Designing a minibinder against a bacterial HIT domain protein

The target is a bacterial protein containing a HIT, or histidine triad, domain. Its site combines helices and loops with strands that carry histidines.

The target sequence is: MADEKKDQHEELGTIMRTRTAEQYQLMQETVRKGICPFCQPEGWKNPPIREGKYWILKFNDFPYKHHRHHLVLVFRKHGNENDVMPISPEAWAEFGEMFQWTITEFGMRGGGLAMRFGHPDFNASTIRHLHAHIQEPDLTGPAKATFAKDRGPEEEARRVARLASFEDQQGGNVK

The starting binder, 63 residues long, is: SVDDLDPEEAQAFLEELAKNPGLSPEQRELVEGFLDVFVEDRDGDPSDRMQFFHAMLKRTEKL

Co-folded model of the target and the binder:
């Protein structure tokens, strides 16, 4: 039996394990922030159609199937999840003007406007950078928006498995 | 083409890319980290997911 290994290795392993889930979440948010597509306009496939003080209007680079039109209004600031609604009344006024302009310019007959805001648990957001989808279906299939993640047993099991795999890859208790 | 992938095909592409021995350590860290994010966000807007995927690939090329 290794005599002193228990005290040093056990404490280190406990520290690593007790912080693994927090470190994993921090790593995920670091990845999301570091590659935010709306902070990097040089990578956009579609250029801005209009640029205001608070918003940029553009065609979605990857429009969903069954849409006649799919545009986005991109807020100029990335924002953060601690500010549930960072849009000022002046920014809302510009949003409304740009949205109305879009409807008129493209002859939209109807559609949906979807902006995911606040904490990601309550909107299933992928890109944290605040933006609104402007969507007109072409009536060839469904157009959907989801505001809550599936939290069923399969998704929880997948999350647990990823955390365990991360701890194994980080494992270096043997020294 | 990478621009023509749907989200399931993009995930498969990421899984194969993460196994590529030609990735630098920095590229591998980015690809593996993004794969975790991409899988967790499977219920997200498909257009946003593909925009994110494309941005990740562009970032990987610069490393």
């Amino acid at each position: 039996m290794a005599d002193e290994k228990k005290d040093q290795h056990e404490e280190l392993g406990t520290i690593m394990r007790t912080r693994t889930a927090e470190q994993y979440q921090l790593m995920q948010e670091t990845v999301r922030k570091g590659i935010c597509p709306f902070c990097q306009p040089e990578g956009w496939k579609n250029p801005p159609i209009r640029e205001g003080k608070y918003w940029i209007l553009k065609f979605n680079d990857f429009p969903y199937k069954h849409h006649r039109h799919h545009l986005v209004l991109v807020f100029r600031k990335h924002g953060n999840e601690n500010d549930v609604m960072p849009i000022s009344p002046e920014a809302w006024a510009e949003f409304g003007e740009m949205f109305q302009w879009t409807i008129t310019e493209f002859g939209m007959r109807g559609g949906g406007l979807a902006m995911r805001f606040g904490h990601p648990d309550f909107n299933a957001s992928t890109i944290r950078h605040l933006h609104a989808h402007i969507q007109e279906p072409d009536l060839t299939g469904p157009a959907k928006a989801t505001f809550a993640k599936d939290r069923g047993p399969e998704e929880e099991a997948r999350r647990v498995a990823r955390l365990a795999s991360f701890e194994d890859q980080q494992g270096g208790n043997v020294k | 083409s990478v621009d023509d992938l749907d989200p399931e095909e993009a995930q498969a592409f990421l899984e194969e890319l993460a196994k590529n021995p030609g990735l630098s350590p920095e590229q591998r860290e980015l690809v593996e980290g993004f794969l975790d994010v991409f899988v967790e966000d499977r219920d997200g807007d498909p257009s946003d997911r593909m925009q994110f995927f494309h941005a990740m690939l562009k970032r990987t090329e610069k490393l």

Every structure and outcome here is computed, and none comes from a binding experiment.

The binder meets the site mainly through its second and third helices and the loop between them. Each step alters the baseline, the best design so far. Replaced residues are always the binder's, and the partners they touch are the target's.

What happens with proline in place of Asp48, glutamine in place of Arg49 and glutamate in place of Arg59? Asp48 hydrogen-bonds to the target's His131 and His133, while the arginines rest on Thr126 and Ile35, respectively. The modelled interface deteriorates sharply, and no reliable pose emerges. Proline cannot supply aspartate's side-chain hydrogen bonds, though any of these replacements could contribute.

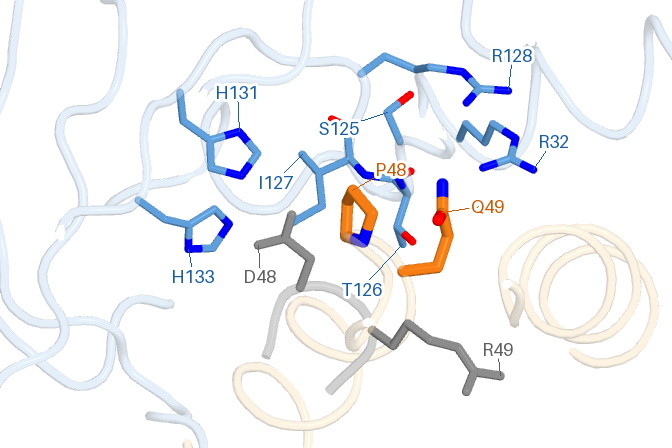
Proline at 48 and glutamine at 49, overlaid on the earlier pose near the target's Thr126, His131 and His133, with old side chains gray, new ones orange and target residues blue. Dashes in these pictures mark polar contacts in a single prediction; a bond that most other predictions lack is treated as absent in the text.

How about glycine in place of Val37, tryptophan in place of Pro46 and serine in place of Asp48? On the target, Val37 lies against Gln28, Val31 and Arg32, Pro46 against Tyr64, and Asp48 against the histidines. This design is far less likely to bind, by the model. The pose shifts, glycine makes little contact and tryptophan moves to Phe62. Serine loses the histidine bonds, perhaps for lack of reach or charge.

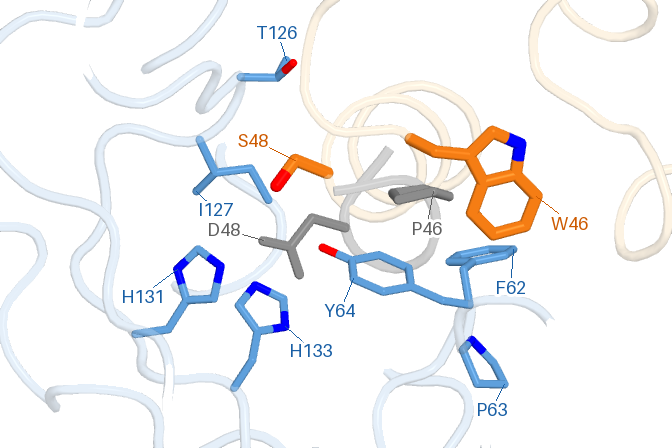
Serine at 48 and tryptophan at 46, with the target's Phe62, Tyr64, His131 and His133.

What follows from tryptophan in place of Phe34, aspartate in place of Val39 and tyrosine in place of Asp45? Phe34 covers the target's Val31 and Ile35, Val39 has no steady partner, and Asp45 grazes Arg116, Thr126 and His133. The combination is predicted to be very harmful. Without a dependable pose, contacts cannot tell us why.

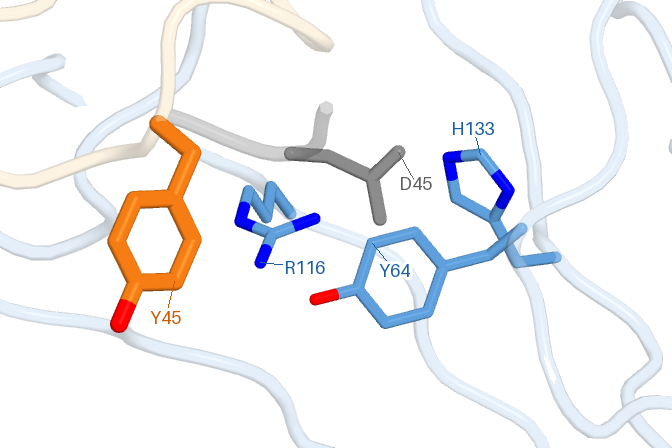
Tyrosine at 45, overlaid on the earlier pose near the target's Tyr64, Arg116 and His133.

What of tryptophan in place of Asp36 and leucine in place of Thr60? Asp36 touches the target's Tyr24, and Thr60 has no regular contact. The modelled interface improves, making this the baseline. Tryptophan keeps Tyr24 and adds Gln28, Arg162, Leu163 and Phe166. Its broad ring plausibly buries more surface, although leucine, still without a partner, might help by favoring a helix.

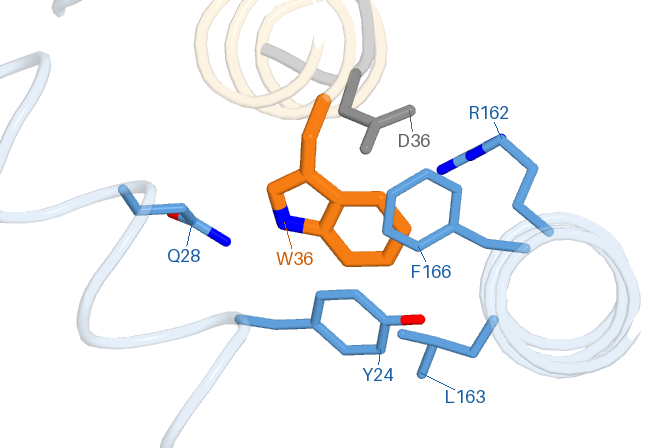
Tryptophan at 36, with the target's Tyr24, Gln28, Arg162, Leu163 and Phe166.

Now, what about aspartate in place of Trp36, asparagine in place of Gln51 and methionine in place of Phe52? Trp36 holds the patch just described. Gln51 hydrogen-bonds to the target's Asp61 amid Pro37, Phe38, Phe62 and Ile127, while Phe52 covers Val31, Ile35 and Pro37. By the model, binding becomes more likely, so this is the new baseline, with Leu60 retained. Asp36 touches only Tyr24, and Asn51 keeps Pro37, Phe62 and Ile127. Met52 spans Arg32, Ile35, Pro37 and Ile127, and the binder's Glu40 gains a salt bridge to Lys149. A shorter amide beside a flexible hydrophobic chain may seat the helix better, but their effects cannot be separated.

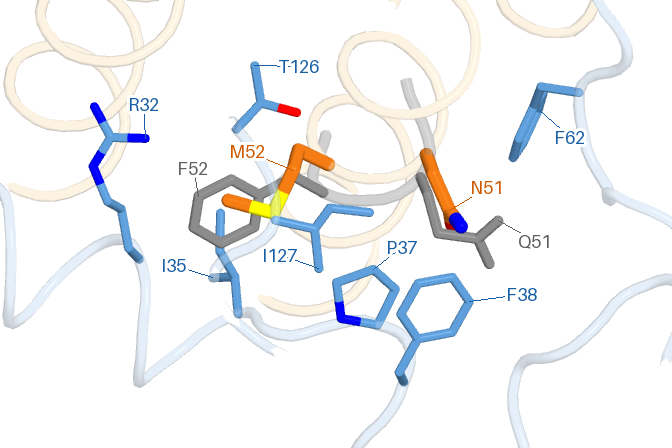
Asparagine at 51 and methionine at 52, with the target's Ile35, Pro37, Phe62 and Ile127.

What comes of tyrosine in place of Asp48 and phenylalanine in place of Ala55? Asp48 bonds to the target's histidines, and Ala55 sits against Ile35 and Pro37. The modelled interface deteriorates severely, leaving no trustworthy pose. Either ring may be too bulky for its position.

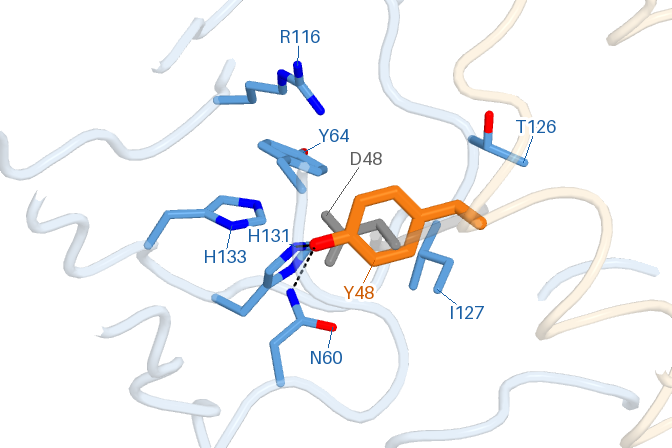
Tyrosine at 48, with the target's Ile127, His131 and His133.

And serine in place of Glu32, leucine in place of Val37 and serine in place of Asp48? Glu32 brushes the target's Gln169, Val37 meets Gln28, Val31 and Arg32, and Asp48 holds the histidines. Together these are predicted to do great harm. Ser32 has no partner, and Leu37 loses Gln28. Ser48 touches Thr126 and Ile127 without bonding to the histidines, again suggesting that those bonds matter.

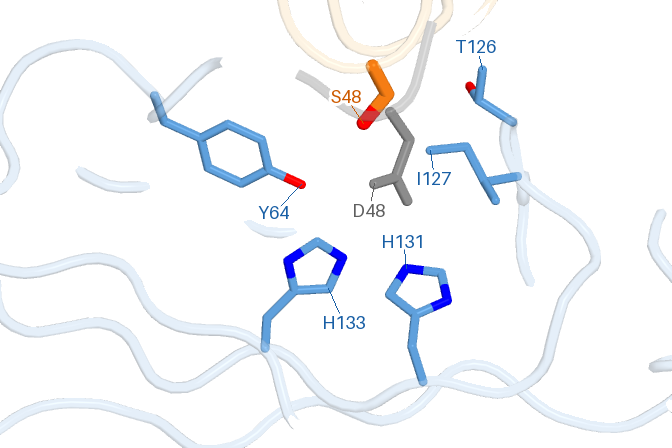
Serine at 48, with the target's Thr126, Ile127, His131 and His133.

What is the effect of tyrosine in place of Asp41, methionine in place of Pro46 and phenylalanine in place of Met50? Asp41 forms a salt bridge with the target's Arg32, Pro46 touches Tyr64, and Met50 touches Phe62. The model makes binding much less likely. Phe50 keeps its partner, but Met46 has none and Tyr41 retains only Thr126. The missing salt bridge is a plausible cause.

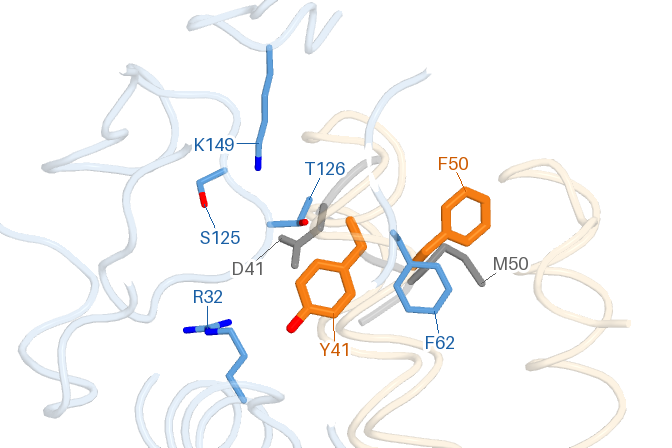
Tyrosine at 41 and phenylalanine at 50, with the target's Arg32, Phe62 and Thr126.

How does the binder fare with threonine in place of Asp41, glycine in place of Ala55 and glutamate in place of Lys58? Asp41 pairs with the target's Arg32, Ala55 meets Ile35 and Pro37, and Lys58 bonds to the backbone of Gly43. The modelled interface deteriorates greatly. Threonine forms no salt bridge, and the other replacements hardly reach the target. Glycine may also loosen the helix.

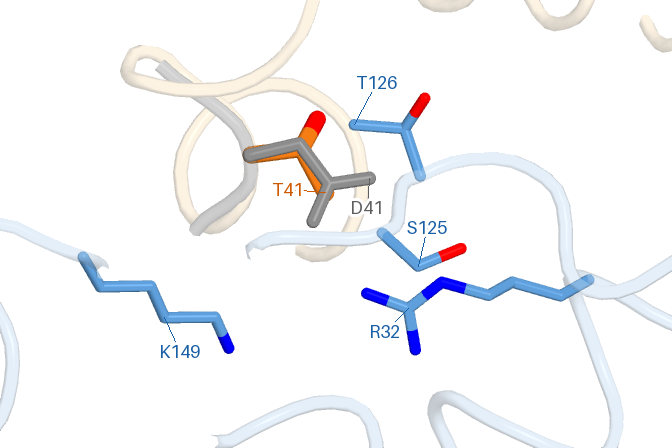
Threonine at 41, with the target's Arg32, Thr126 and Lys149.

What about isoleucine in place of Val37 and serine in place of Glu40? Val37 rests on the target's Gln28, Val31 and Arg32, while Glu40 pairs with Lys149 and Arg162 near the like-charged Glu155. The pair is predicted to be harmless, with no real gain, so the baseline stays. Isoleucine, branched like valine, keeps the same partners. Serine gives up the salt bridges, a loss perhaps offset by less repulsion from Glu155.

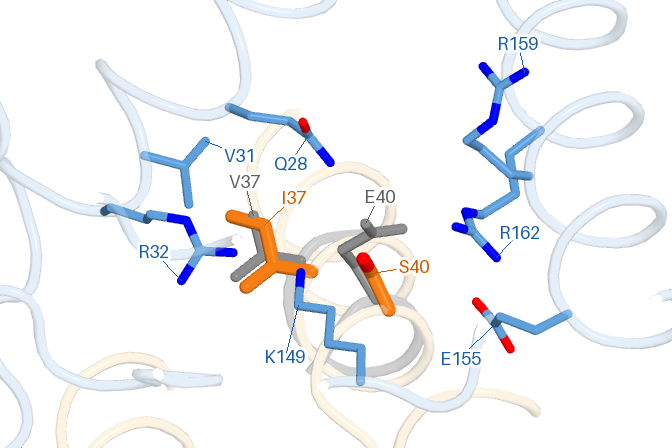
Isoleucine at 37 and serine at 40, with the target's Val31, Arg32, Lys149 and Arg162.

What results from leucine in place of Asp43, asparagine in place of Met50 and tyrosine in place of His54? Asp43 touches the target's Lys149 and bonds to the backbone of Asp150, while the others flank Phe62. The design is less likely to bind, by the model. Asn50 and Tyr54 keep Phe62, but Leu43 turns to Glu155, and the binder's Asp48 loses its bond to His133. The lost hydrogen bonds may explain the decline.

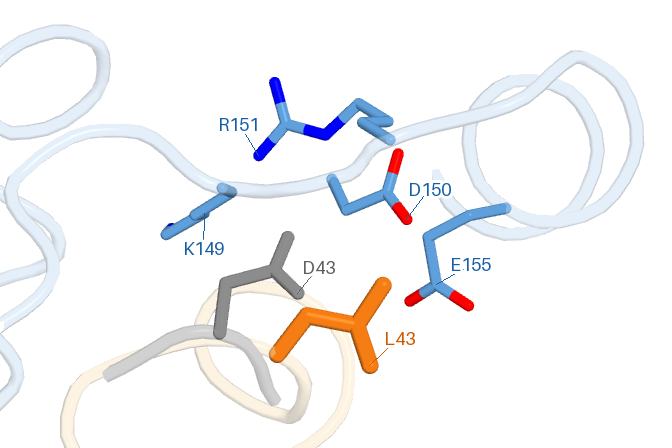
Leucine at 43, with the target's Lys149, Asp150 and Glu155.

What if we put arginine in place of Glu40 and glutamine in place of Arg49? Glu40 bridges to the target's Lys149 and Arg162, and Arg49 leans on Thr126. The predicted harm is large. Gln49 keeps Thr126. Arg40 bonds to Gln28 and Asp121 but brings positive charge close to Arg32 and Lys149. Since serine was tolerated here, repulsion seems a likelier cause than lost salt bridges, though Gln49 may contribute.

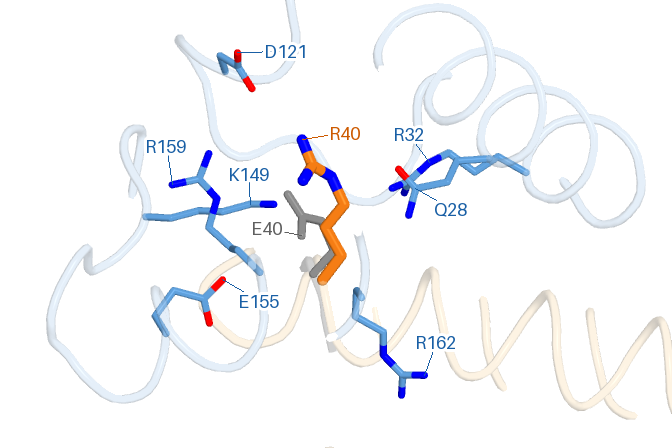
Arginine at 40, with the target's Gln28, Arg32, Asp121 and Lys149.

How about leucine in place of Glu32, glycine in place of Arg42 and glutamine in place of Asn51? Glu32 grazes the target's Gln169, Arg42 pairs with Glu155 beside Arg158, and Asn51 meets Pro37, Phe62 and Ile127. The modelled interface deteriorates markedly. Gln51 adds Phe38, but Leu32 and Gly42 have no steady partners, and the binder's Asp43 loses its hydrogen bond. A floppier loop may be responsible, so this does not isolate asparagine's value.

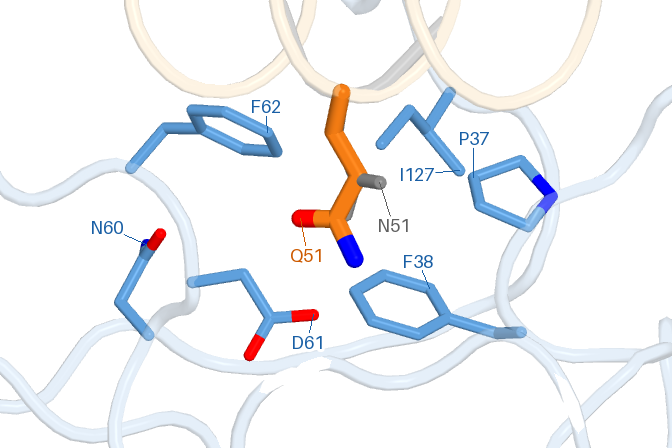
Glutamine at 51, with the target's Pro37, Phe38, Phe62 and Ile127.

What happens with serine in place of Leu30, glutamate in place of Asp41 and isoleucine in place of Asp48? Leu30 skims the target's Ile35, Asp41 pairs with Arg32, and Asp48 bonds to the histidines. Binding is far less likely, by the model, which finds no convincing pose. Isoleucine's side chain cannot hydrogen-bond, but the accompanying replacements leave the cause uncertain.

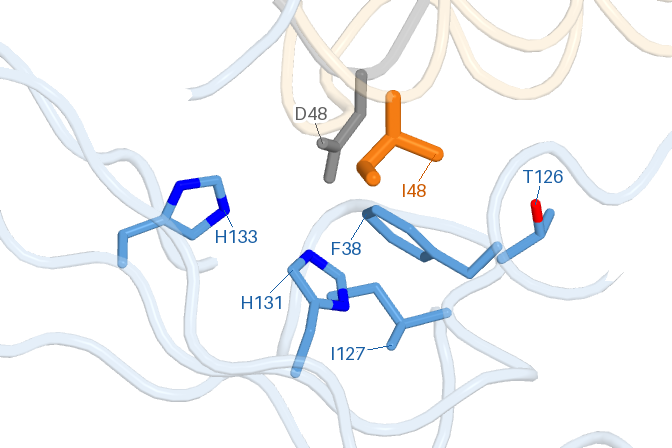
Isoleucine at 48, with the target's Ile127, His131 and His133.

And leucine in place of Val37 with tyrosine in place of Asp45? Val37 lies on the target's Gln28, Val31 and Arg32, while Asp45 only brushes Arg116, Thr126 and His133. The pair is predicted to be harmful. Tyrosine settles against Arg116, His133 and Ala145 and bonds to Gln135. However, leucine loses Val31 and the binder's Asp43 loses its hold, so the new contacts may come at their neighbors' expense.

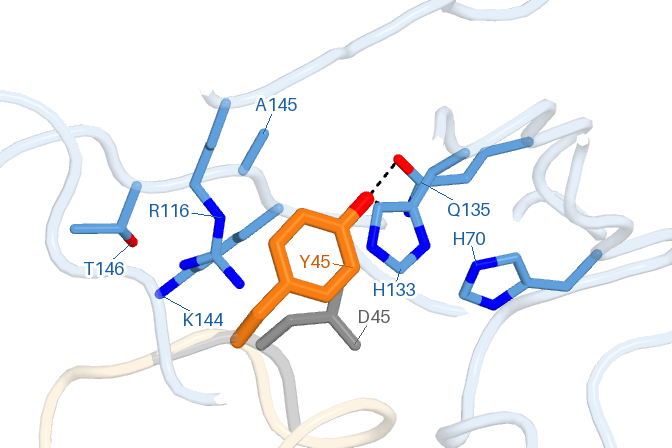
Tyrosine at 45, with the target's Arg116, His133, Gln135 and Ala145.

What of alanine in place of Val39 and alanine in place of Met56? These residues touch the target's Arg162 and Ile35, respectively. The modelled interface is essentially unchanged, and the baseline stands. Ala39 still reaches Arg162, while Ala56 scarcely meets Ile35, suggesting that neither position needs bulk.

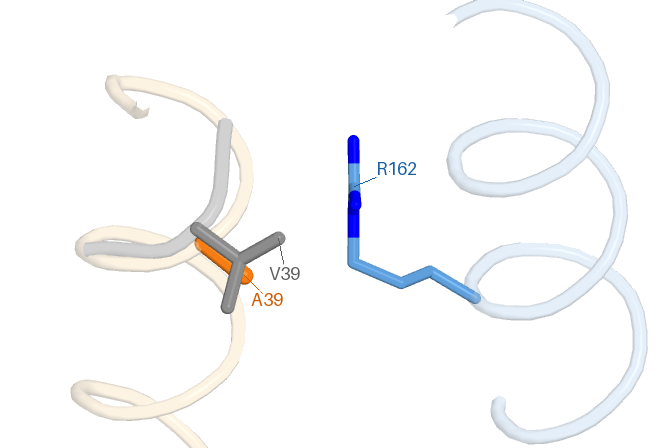
Alanine at 39, with the target's Arg162.

What follows from leucine in place of Asp48, tyrosine in place of Ala55 and serine in place of Arg59? Asp48 holds the target's histidines, Ala55 meets Ile35 and Pro37, and Arg59 bonds to the backbone of Gly34. The modelled interface deteriorates steeply. Leucine touches Phe38, Ile127 and His131, tyrosine trades Pro37 for Gln40, and serine loses contact. Hydrophobic packing apparently does not make up for the lost hydrogen bonds.

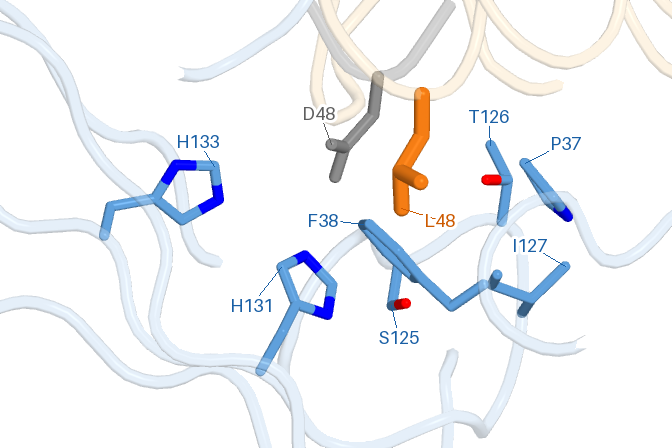
Leucine at 48, with the target's Phe38, Ile127, His131 and His133.

The best design is therefore the baseline from the fifth step, carrying Asn51, Met52 and Leu60. By the model it is far more likely to bind than the start, and its interface is confidently predicted.

Its sequence is: SVDDLDPEEAQAFLEELAKNPGLSPEQRELVEGFLDVFVEDRDGDPSDRMNMFHAMLKRLEKL

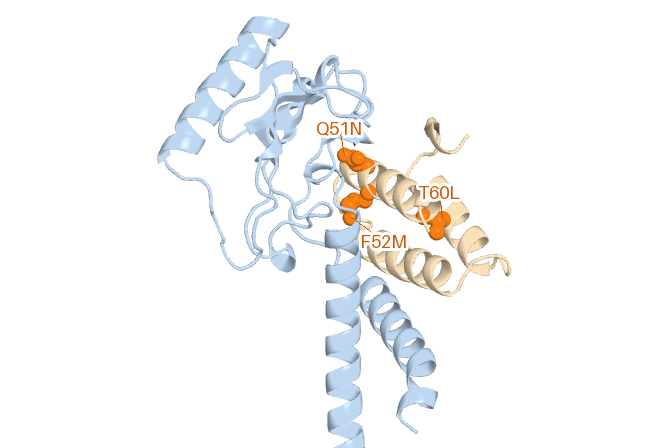
The final complex, with the target pale blue, the binder pale orange and side chains that differ from the start as orange spheres.

So what does this target want? The predictions favor aspartate at binder position 48, bonding to the target's His131 and His133, and aspartate at 41, paired with Arg32. Every design replacing either fared far worse, though always with other replacements present. They also favor keeping the binder's Arg42 and Asp43 against the target's Glu155 and the backbone of Asp150.

For the target's surface of Val31, Ile35, Pro37, Phe62 and Ile127, the predictions favor a binder with Phe34, valine or isoleucine at 37, Asn51 together with Met52, and a small alanine at 55. Positions 39 and 56 tolerate alanine, and 40 tolerates serine. With the same caution about combined replacements, they argue against positive charge at 40, aromatic rings at 55, and new packing bought at the cost of existing hydrogen bonds.